A nanobody against holo-[acyl-carrier-protein] synthase

The binder covers a surface of Sutterellaceae holo-[acyl-carrier-protein] synthase formed by several helices and a loop, where aromatic and aliphatic side chains lie among charged ones.

Target sequence: MIRGIGCDVVEVSRVADVLGKHGERFVERLLTENERPLYRKRKALGDSHALAFVASRWAVKEAVSKALGTGIAEDVTFQSMEVMHNAKGAPLMLFKDPLKERLMQEGLFVHVSITDEKSVVAAFAVAEQRS

Starting nanobody sequence: QVQLVESGGGVVQPGRSLRLSCAASGSTIDIFVMGWYRQAPGKQRELVASIIDFIGRINYADSVKGRFTISRDNSKNTMYLQMNSLKPEDTAVYYCYAMDDNPPSNNNPGNYNYWGQGTQVTVSS

Backbone model:
């Protein structure tokens, strides 16, 4: 059963603006410890790759928070959500406790899709209840 | 610690407006998210509007888009919710919410959540 859906759109120029105003503190608040090495790899490829990476993580985490019904609140935070990749390179949503344990207890699974165009990243999330 | 006090609730006729205020006091420097939630009798608390302050992102529930406006006056540590074109289905207790999101450290691993006591809004003829 679908319990919720969410979408979000982030302009890459918006990321550049926020980075210009707040520096690397913005990245530290948005990305988890495990996501930061991935950001550094993209930054090594060029500024445009880094901005797109940040935009994608921002958009996905906002979309997931909407699909979960609360927005960014309580146990749904930028640090309790983590986007990694599976062995096939597809995005894999991971959650940290206490959010992870709550989702497992509620039987909730979150599916995400990310797409981008040169200046814009869009993300979609579906919260599915299986039990 | 942060304390939140709501004001501005009341009884109004459909189509009228109300403005809610949320005064924040205490250690407000690290407030990362502020927002309004509402709970009607027998229903779950739902998001109305939020501001993610550091990134400037504002989100609204679909049911209030175009009618409600959230704003914040940092000089007064006060957040507002302007509610226009009120409908009977907007009747609820409205809660102010704030989240403290300190950078991760050995001594501060989590976020802190603060809720106000709520203010009643009733839209009825």
């Amino acid at each position: 059963m679908i319990r919720g859906i969410g979408c979000d759109v982030v302009e890459v120029s918006r990321v550049a603006d926020v980075l210009g105003k707040h520096g690397e503190r913005f990245v530290e608040r948005l990305l988890t410890e495990n996501e930061r090495p991935l950001y550094r790899k993209r930054k090594a490829l060029g500024d445009s790759h880094a901005l797109a990476f940040v935009a994608s993580r921002w958009a996905v985490k906002e979309a997931v928070s909407k699909a979960l019904g609360t927005g960014i609140a309580e146990d749904v935070t930028f640090q309790s959500m983590e986007v990694m990749h599976n062995a096939k390179g597809a995005p894999l949503m991971l959650f940290k406790d206490p959010l992870k344990e709550r989702l497992m207890q509620e039987g909730l699974f979150v599916h995400v899709s990310i797409t981008d165009e040169k200046s814009v990243v869009a993300a979609f999330a579906v919260a599915e209840q299986r039990s | 610690q942060v304390q939140l006090v709501e004001s501005g609730g009341g009884v109004v006729q459909p189509g009228r407006s109300l403005r809610l205020s949320c005064a924040a006091s205490g250690s407000t420097i690290d407030i990362f998210v502020m927002g309004w939630y509402r709970q009607a009798p027998g229903k779950q608390r739902e998001l109305v509007a939020s501001i993610i302050d550091f990134i400037g992102r504002i989100n609204y529930a679909d049911s209030v888009k175009g009618r409600f406006t959230i704003s914040r006056d940092n000089s007064k540590n006060t957040m507002y919710l302007q509610m226009n074109s009120l409908k009977p289905e907007d009747t609820a207790v409205y809660y102010c919410y704030a989240m403290d999101d300190n950078p991760p450290s050995n001594n501060n691993p989590g976020n802190y959540n603060y809720w106000g006591q709520g203010t009643q809004v009733t839209v009825s003829s």

The target's F26, W58, I72 and F78 offer nonpolar surface, while its R14, R25, R29, E62 and E74 supply charge. Residues are numbered sequentially along each chain, without an antibody scheme. All structures and binding effects here come from computation, not experiment. Each variant mutates the best nanobody so far, called the parent, and is compared with it.

1. With I52V and F54M in CDR2 and N111I in CDR3, the variant outperforms the starting design in silico. V52 gives up packing on target F78 and only grazes I72. Flexible M54 keeps the phenylalanine's packing on target H22, F26 and R29 and adds R25, though the backbone hydrogen bond to H22 goes. I111 trades a hydrogen bond to target T77 for packing on both D75 and T77. Broader packing may outweigh the lost bonds, but no mutation can be credited alone. All three carry forward.

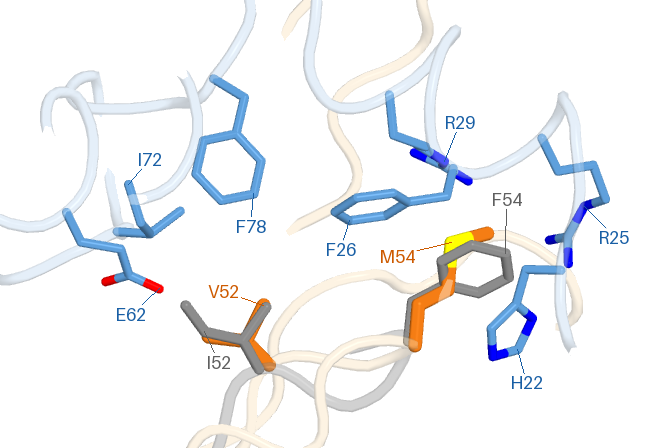
F54M and I52V near target H22, R25, F26, R29, I72 and F78, with old side chains gray, new ones orange and target residues blue. In every panel, a dashed line is a polar contact in that particular model; the description keeps to bonds found in a majority of the models.

2. For F32W in CDR1, with P103A and I111N in CDR3, the predicted effect is strongly negative. In the parent, F32 rests on target R29 and F78, P103 on E28, and I111 on D75 and T77. The variant cannot be placed on the target with confidence, so its contacts are unknown. Tryptophan's bulk or a loop loosened by losing proline could be responsible. The parent stays.

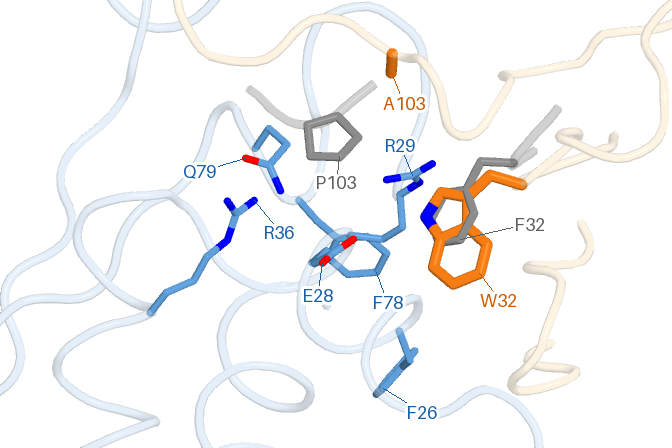
F32W and P103A with target F26, E28, R29, R36, F78 and Q79.

3. Combining F32D in CDR1 with R57S in CDR2 gives a variant that outperforms the parent in silico. D32 replaces aromatic packing with a salt bridge to target R29. The binder's R57 forms salt bridges with target D8 and E62, but also lies near the positive R14 and K66. Small, neutral S57 sheds both the bridges and the repulsion, and hydrogen-bonds to E62. Either change plausibly improves the charge match, and both are kept.

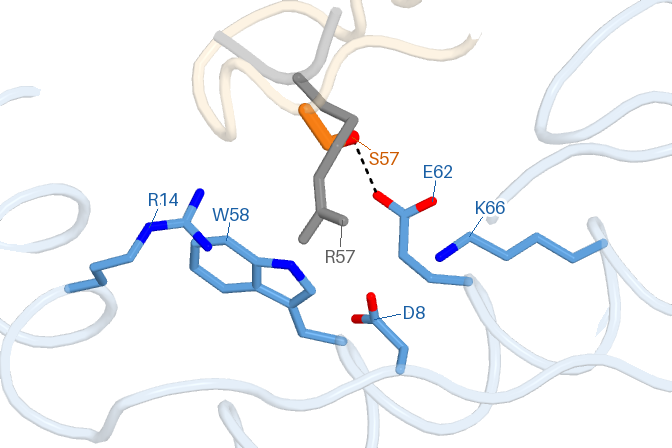
R57S among target D8, R14, W58, E62 and K66.

4. The CDR1 mutation I29D underperforms in silico. Isoleucine and aspartate make the same backbone hydrogen bond to target R25, and the new carboxylate gains no salt bridge. Elsewhere, binder D100 pairs with target R29, while binder M99 loses its packing on A73. These contacts do not readily explain the decline, though isoleucine may help support the loop. I29 is retained.

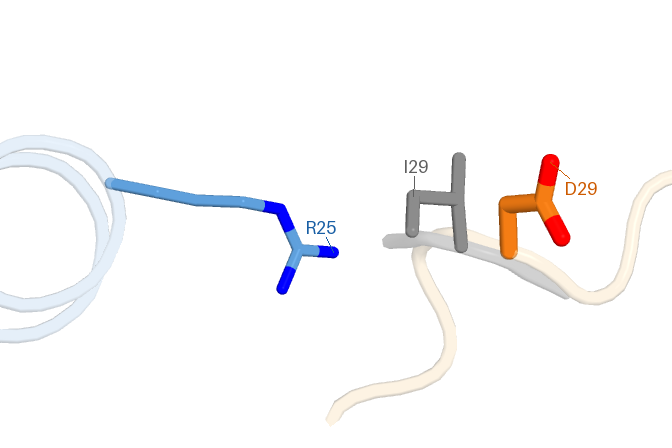
I29D beside target R25.

5. N113D, in CDR3, has a large negative predicted effect. The parent's asparagine only brushes target E74, and the variant yields no reliable pose. Aspartate is nearly the same shape, so repulsion from the glutamate is a reasonable inference. The parent keeps N113.

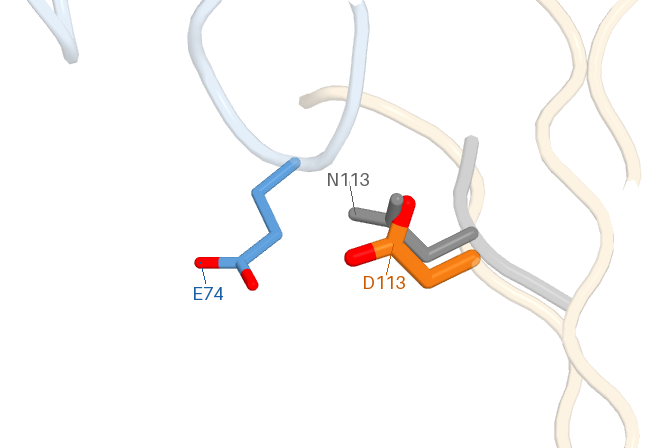
N113D beside target E74.

6. The CDR3 pair D101H and P103T underperforms in silico. H101 still lies against target T77 and Q79, but lacks the aspartate's hydrogen bond to T77 and its backbone bond to R29. T103 retains only a light touch on target E28, and binder D30 loses its salt bridge to R25. The thinner polar network may account for the result. Neither mutation is kept.

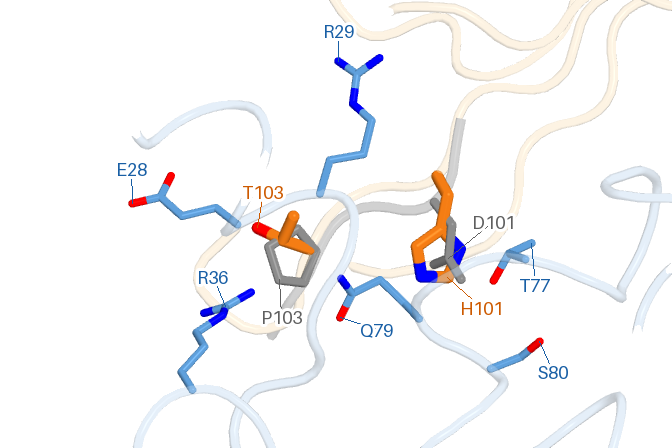
D101H and P103T with target E28, R29, R36, T77, Q79 and S80.

7. For S57T in CDR2, the predicted effect is neutral. Threonine preserves serine's hydrogen bond to target E62 and adds packing against it, while binder D30 gains a salt bridge to R29. The shared hydroxyl seems sufficient, with the extra methyl merely tolerated. S57 remains.

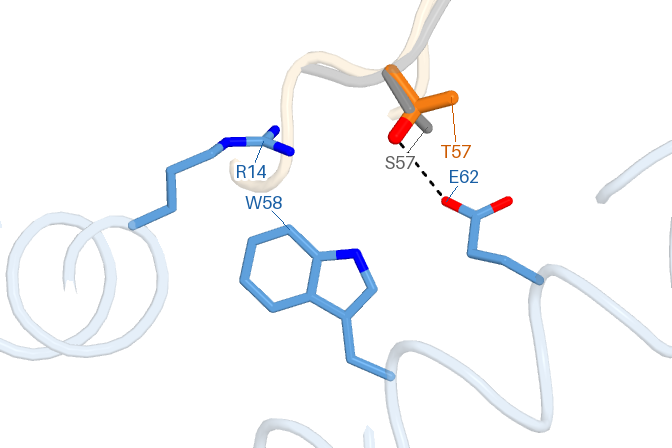
S57T with target R14, W58 and E62.

8. With I111L in CDR3, the variant outperforms the parent in silico. Isoleucine packs against target T77 and P98, whereas leucine packs against D75 and P98. Binder D30 also gains a salt bridge to target R29. The two isomers are similarly hydrophobic, so leucine's branching, farther from the backbone, probably fits this spot better. This variant becomes the parent.

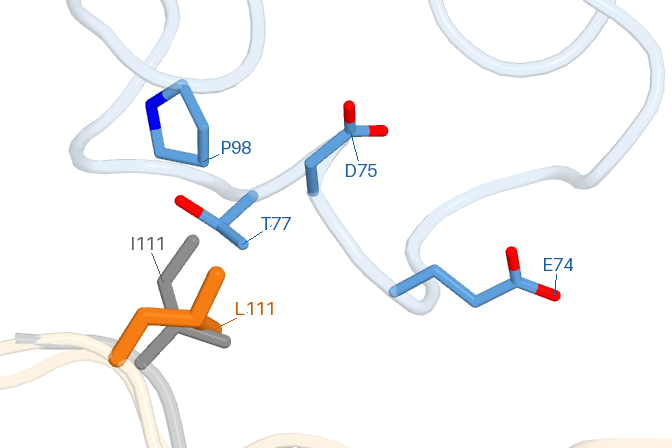
I111L with target E74, D75, T77 and P98.

9. I55R in CDR2, together with D100H and D101R in CDR3, underperforms by a wide margin in silico. No trustworthy pose emerges. In the parent, I55 nestles against target F26, W58 and F78, D100 lies at the fringe of R29, and D101 bonds to R29 and T77. Arginine likely suits neither an aromatic patch nor the neighborhood of another arginine, although the effects cannot be separated. All three are dropped.

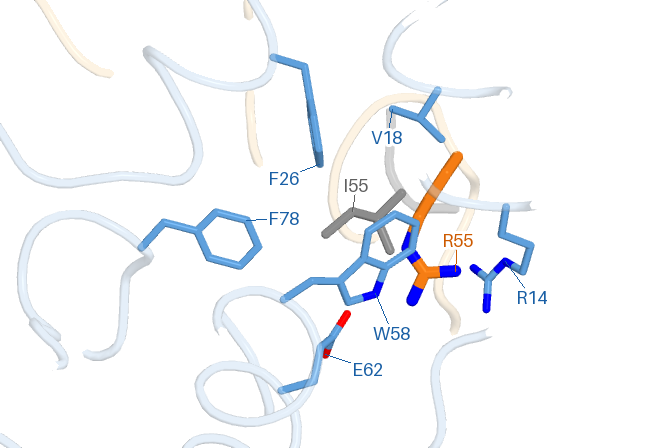
I55R, with the variant laid onto the parent's pose, among target R14, V18, F26, W58, E62 and F78.

10. The predicted effect of I55F and S57D in CDR2, plus D101F in CDR3, is strongly negative. F55 extends the isoleucine's packing to target R29 and L30. D57 forms a salt bridge with target R14, but puts negative charge beside E62, serine's former partner. F101 packs on target R29, I72, T77 and F78 while forfeiting both of the aspartate's hydrogen bonds. Repulsion and lost bonds may outweigh the added nonpolar contact. The parent stands.

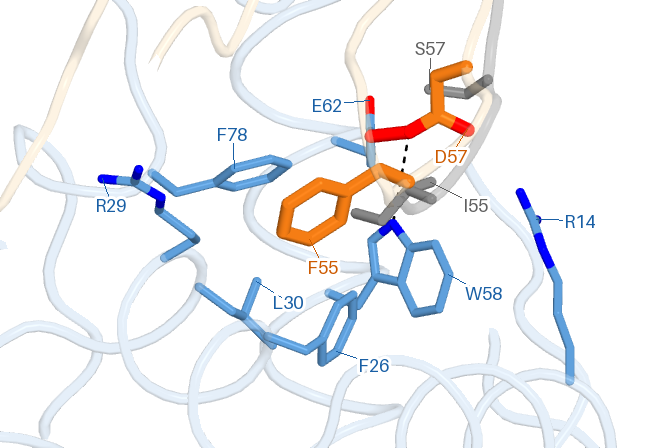
I55F and S57D with target R14, F26, R29, L30, W58, E62 and F78.

11. A variant carrying I29D in CDR1 and D101A and L111I in CDR3 underperforms in silico. The backbone bond from binder position 29 moves from target R25 to R29. A101 keeps only packing on target T77, and I111 shifts from D75 to T77 while still touching P98. Aspartate at 29 and isoleucine at 111 each fare worse in single comparisons, so the cost of alanine itself is uncertain. None is adopted.

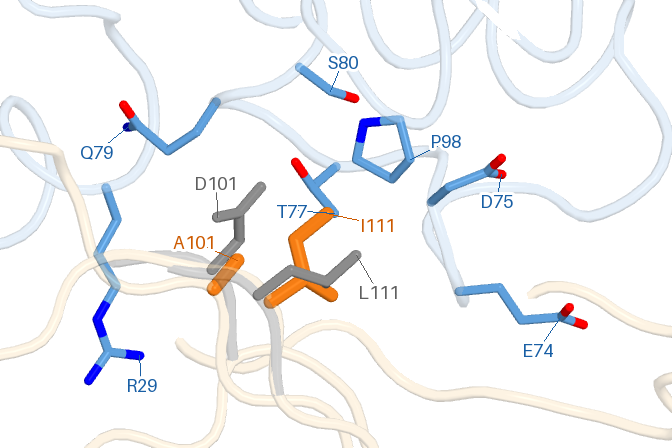
D101A and L111I with target R29, E74, D75, T77, Q79, S80 and P98.

12. Together, N102T, P104E and N113H in CDR3 have a strongly negative predicted effect. T102 preserves the hydrogen bond to target R29, and H113 packs against E74 more than asparagine does. E104, however, has no stable contact where proline rests on target E33. Glutamate may be repelled there, or the loop may miss proline's rigidity. The parent is unchanged.

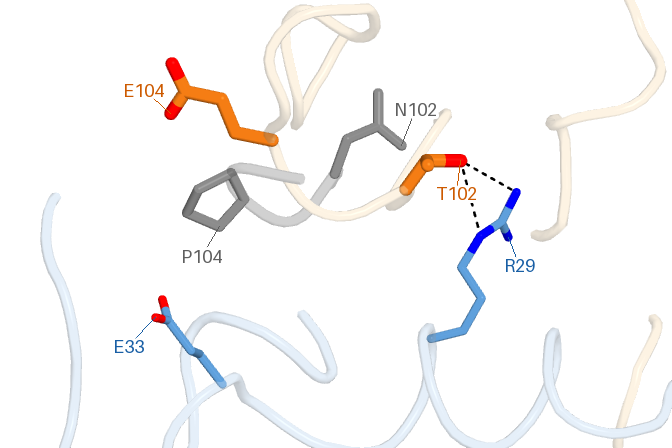
N102T and P104E with target R29 and E33.

13. With Y97R, P103Y and P104K, all in CDR3, the variant greatly underperforms in silico. Its position on the target is uncertain. The mutations remove the tyrosine that hydrogen-bonds to the backbone of target E74, along with two prolines, one of them packed on E33. Losing both an anchor and loop stiffness is a possible cause, and the variant is set aside.

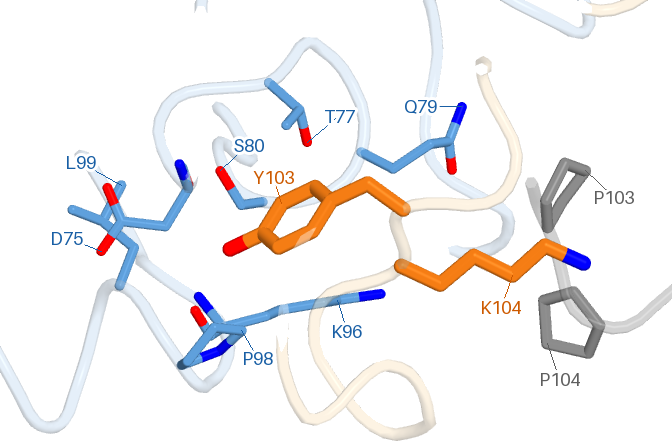
P103Y and P104K, with the variant laid onto the parent's pose, near target D75, T77, Q79, S80, K96, P98 and L99.

14. For N107V and N108S in CDR3, the predicted effect is large and negative. Neither position holds a steady contact with the target, before or after. Yet CDR1 loses its backbone bonds to target R25 and R29 and its salt bridge to R25, while some packing appears elsewhere. An indirect effect through loop shape is possible. Both asparagines stay.

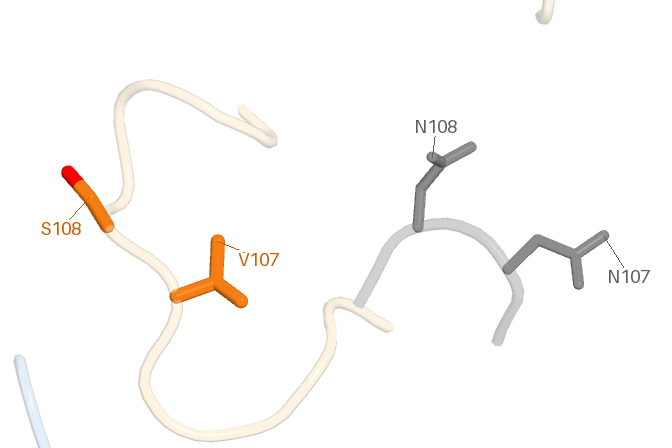
N107V and N108S, with the parent laid onto the new pose and no target residue close enough to draw.

15. The CDR3 mutations N106P and N108S underperform heavily in silico. P106 loses the asparagine's faint contact with target R29, position 108 stays clear of the target, and binder D101 loses its backbone bond to R29. Such small contact changes hardly explain the drop, though proline may distort the loop. The parent is retained.

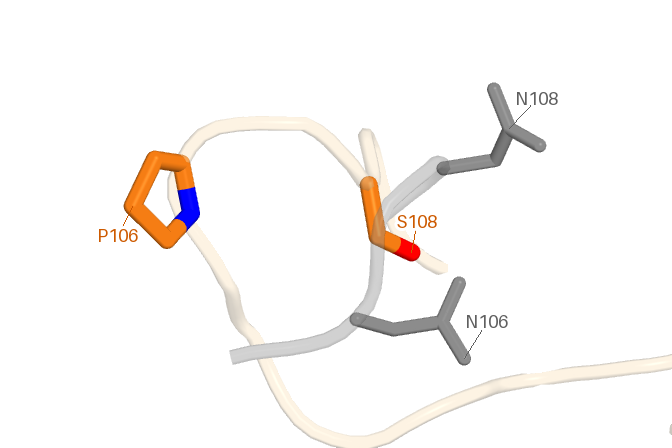
N106P and N108S, with the parent laid onto the new pose and no target residue near enough to show.

The best design is variant 8, which carries F32D, I52V, F54M, R57S and N111L. It far outperforms the starting nanobody in silico, and its interface is predicted with confidence.

Final sequence: QVQLVESGGGVVQPGRSLRLSCAASGSTIDIDVMGWYRQAPGKQRELVASIVDMIGSINYADSVKGRFTISRDNSKNTMYLQMNSLKPEDTAVYYCYAMDDNPPSNNNPGLYNYWGQGTQVTVSS

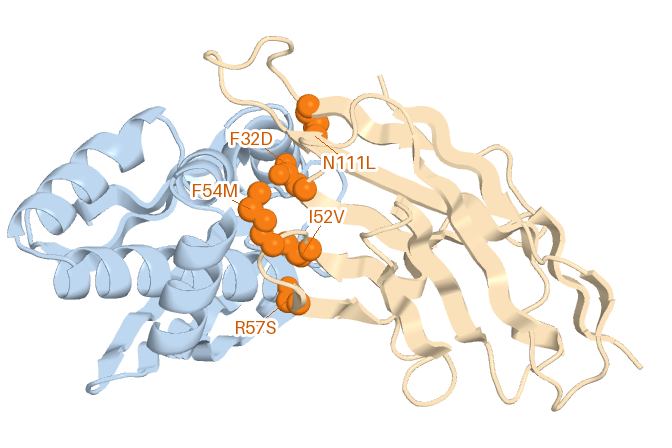
The whole final complex, with the target pale blue, the binder pale orange and side chains that differ from the start as orange spheres.

On this target, the predictions favor acidic and polar groups around R25 and R29, supplied by binder D30, D32, D101 and N102. They favor moderately sized nonpolar side chains on the hydrophobic surface: binder V33 and V52 on target I72, M54 on H22 and F26, and I55 on F26, W58 and F78. Much of this rests on contacts and combined mutations. Single mutations show that serine and threonine serve about equally at binder position 57, facing target E62, and that leucine is preferred to isoleucine at 111, beside target P98. Binder Y37 and Y97 anchor target E74, and D101 bonds to T77.

The predictions disfavor aspartate at binder positions 29 and 113. Less directly, they argue against charge at 55 or 57, and against replacing D101, the prolines at 103 and 104 or the asparagines at 106 to 108, even where these scarcely meet the target.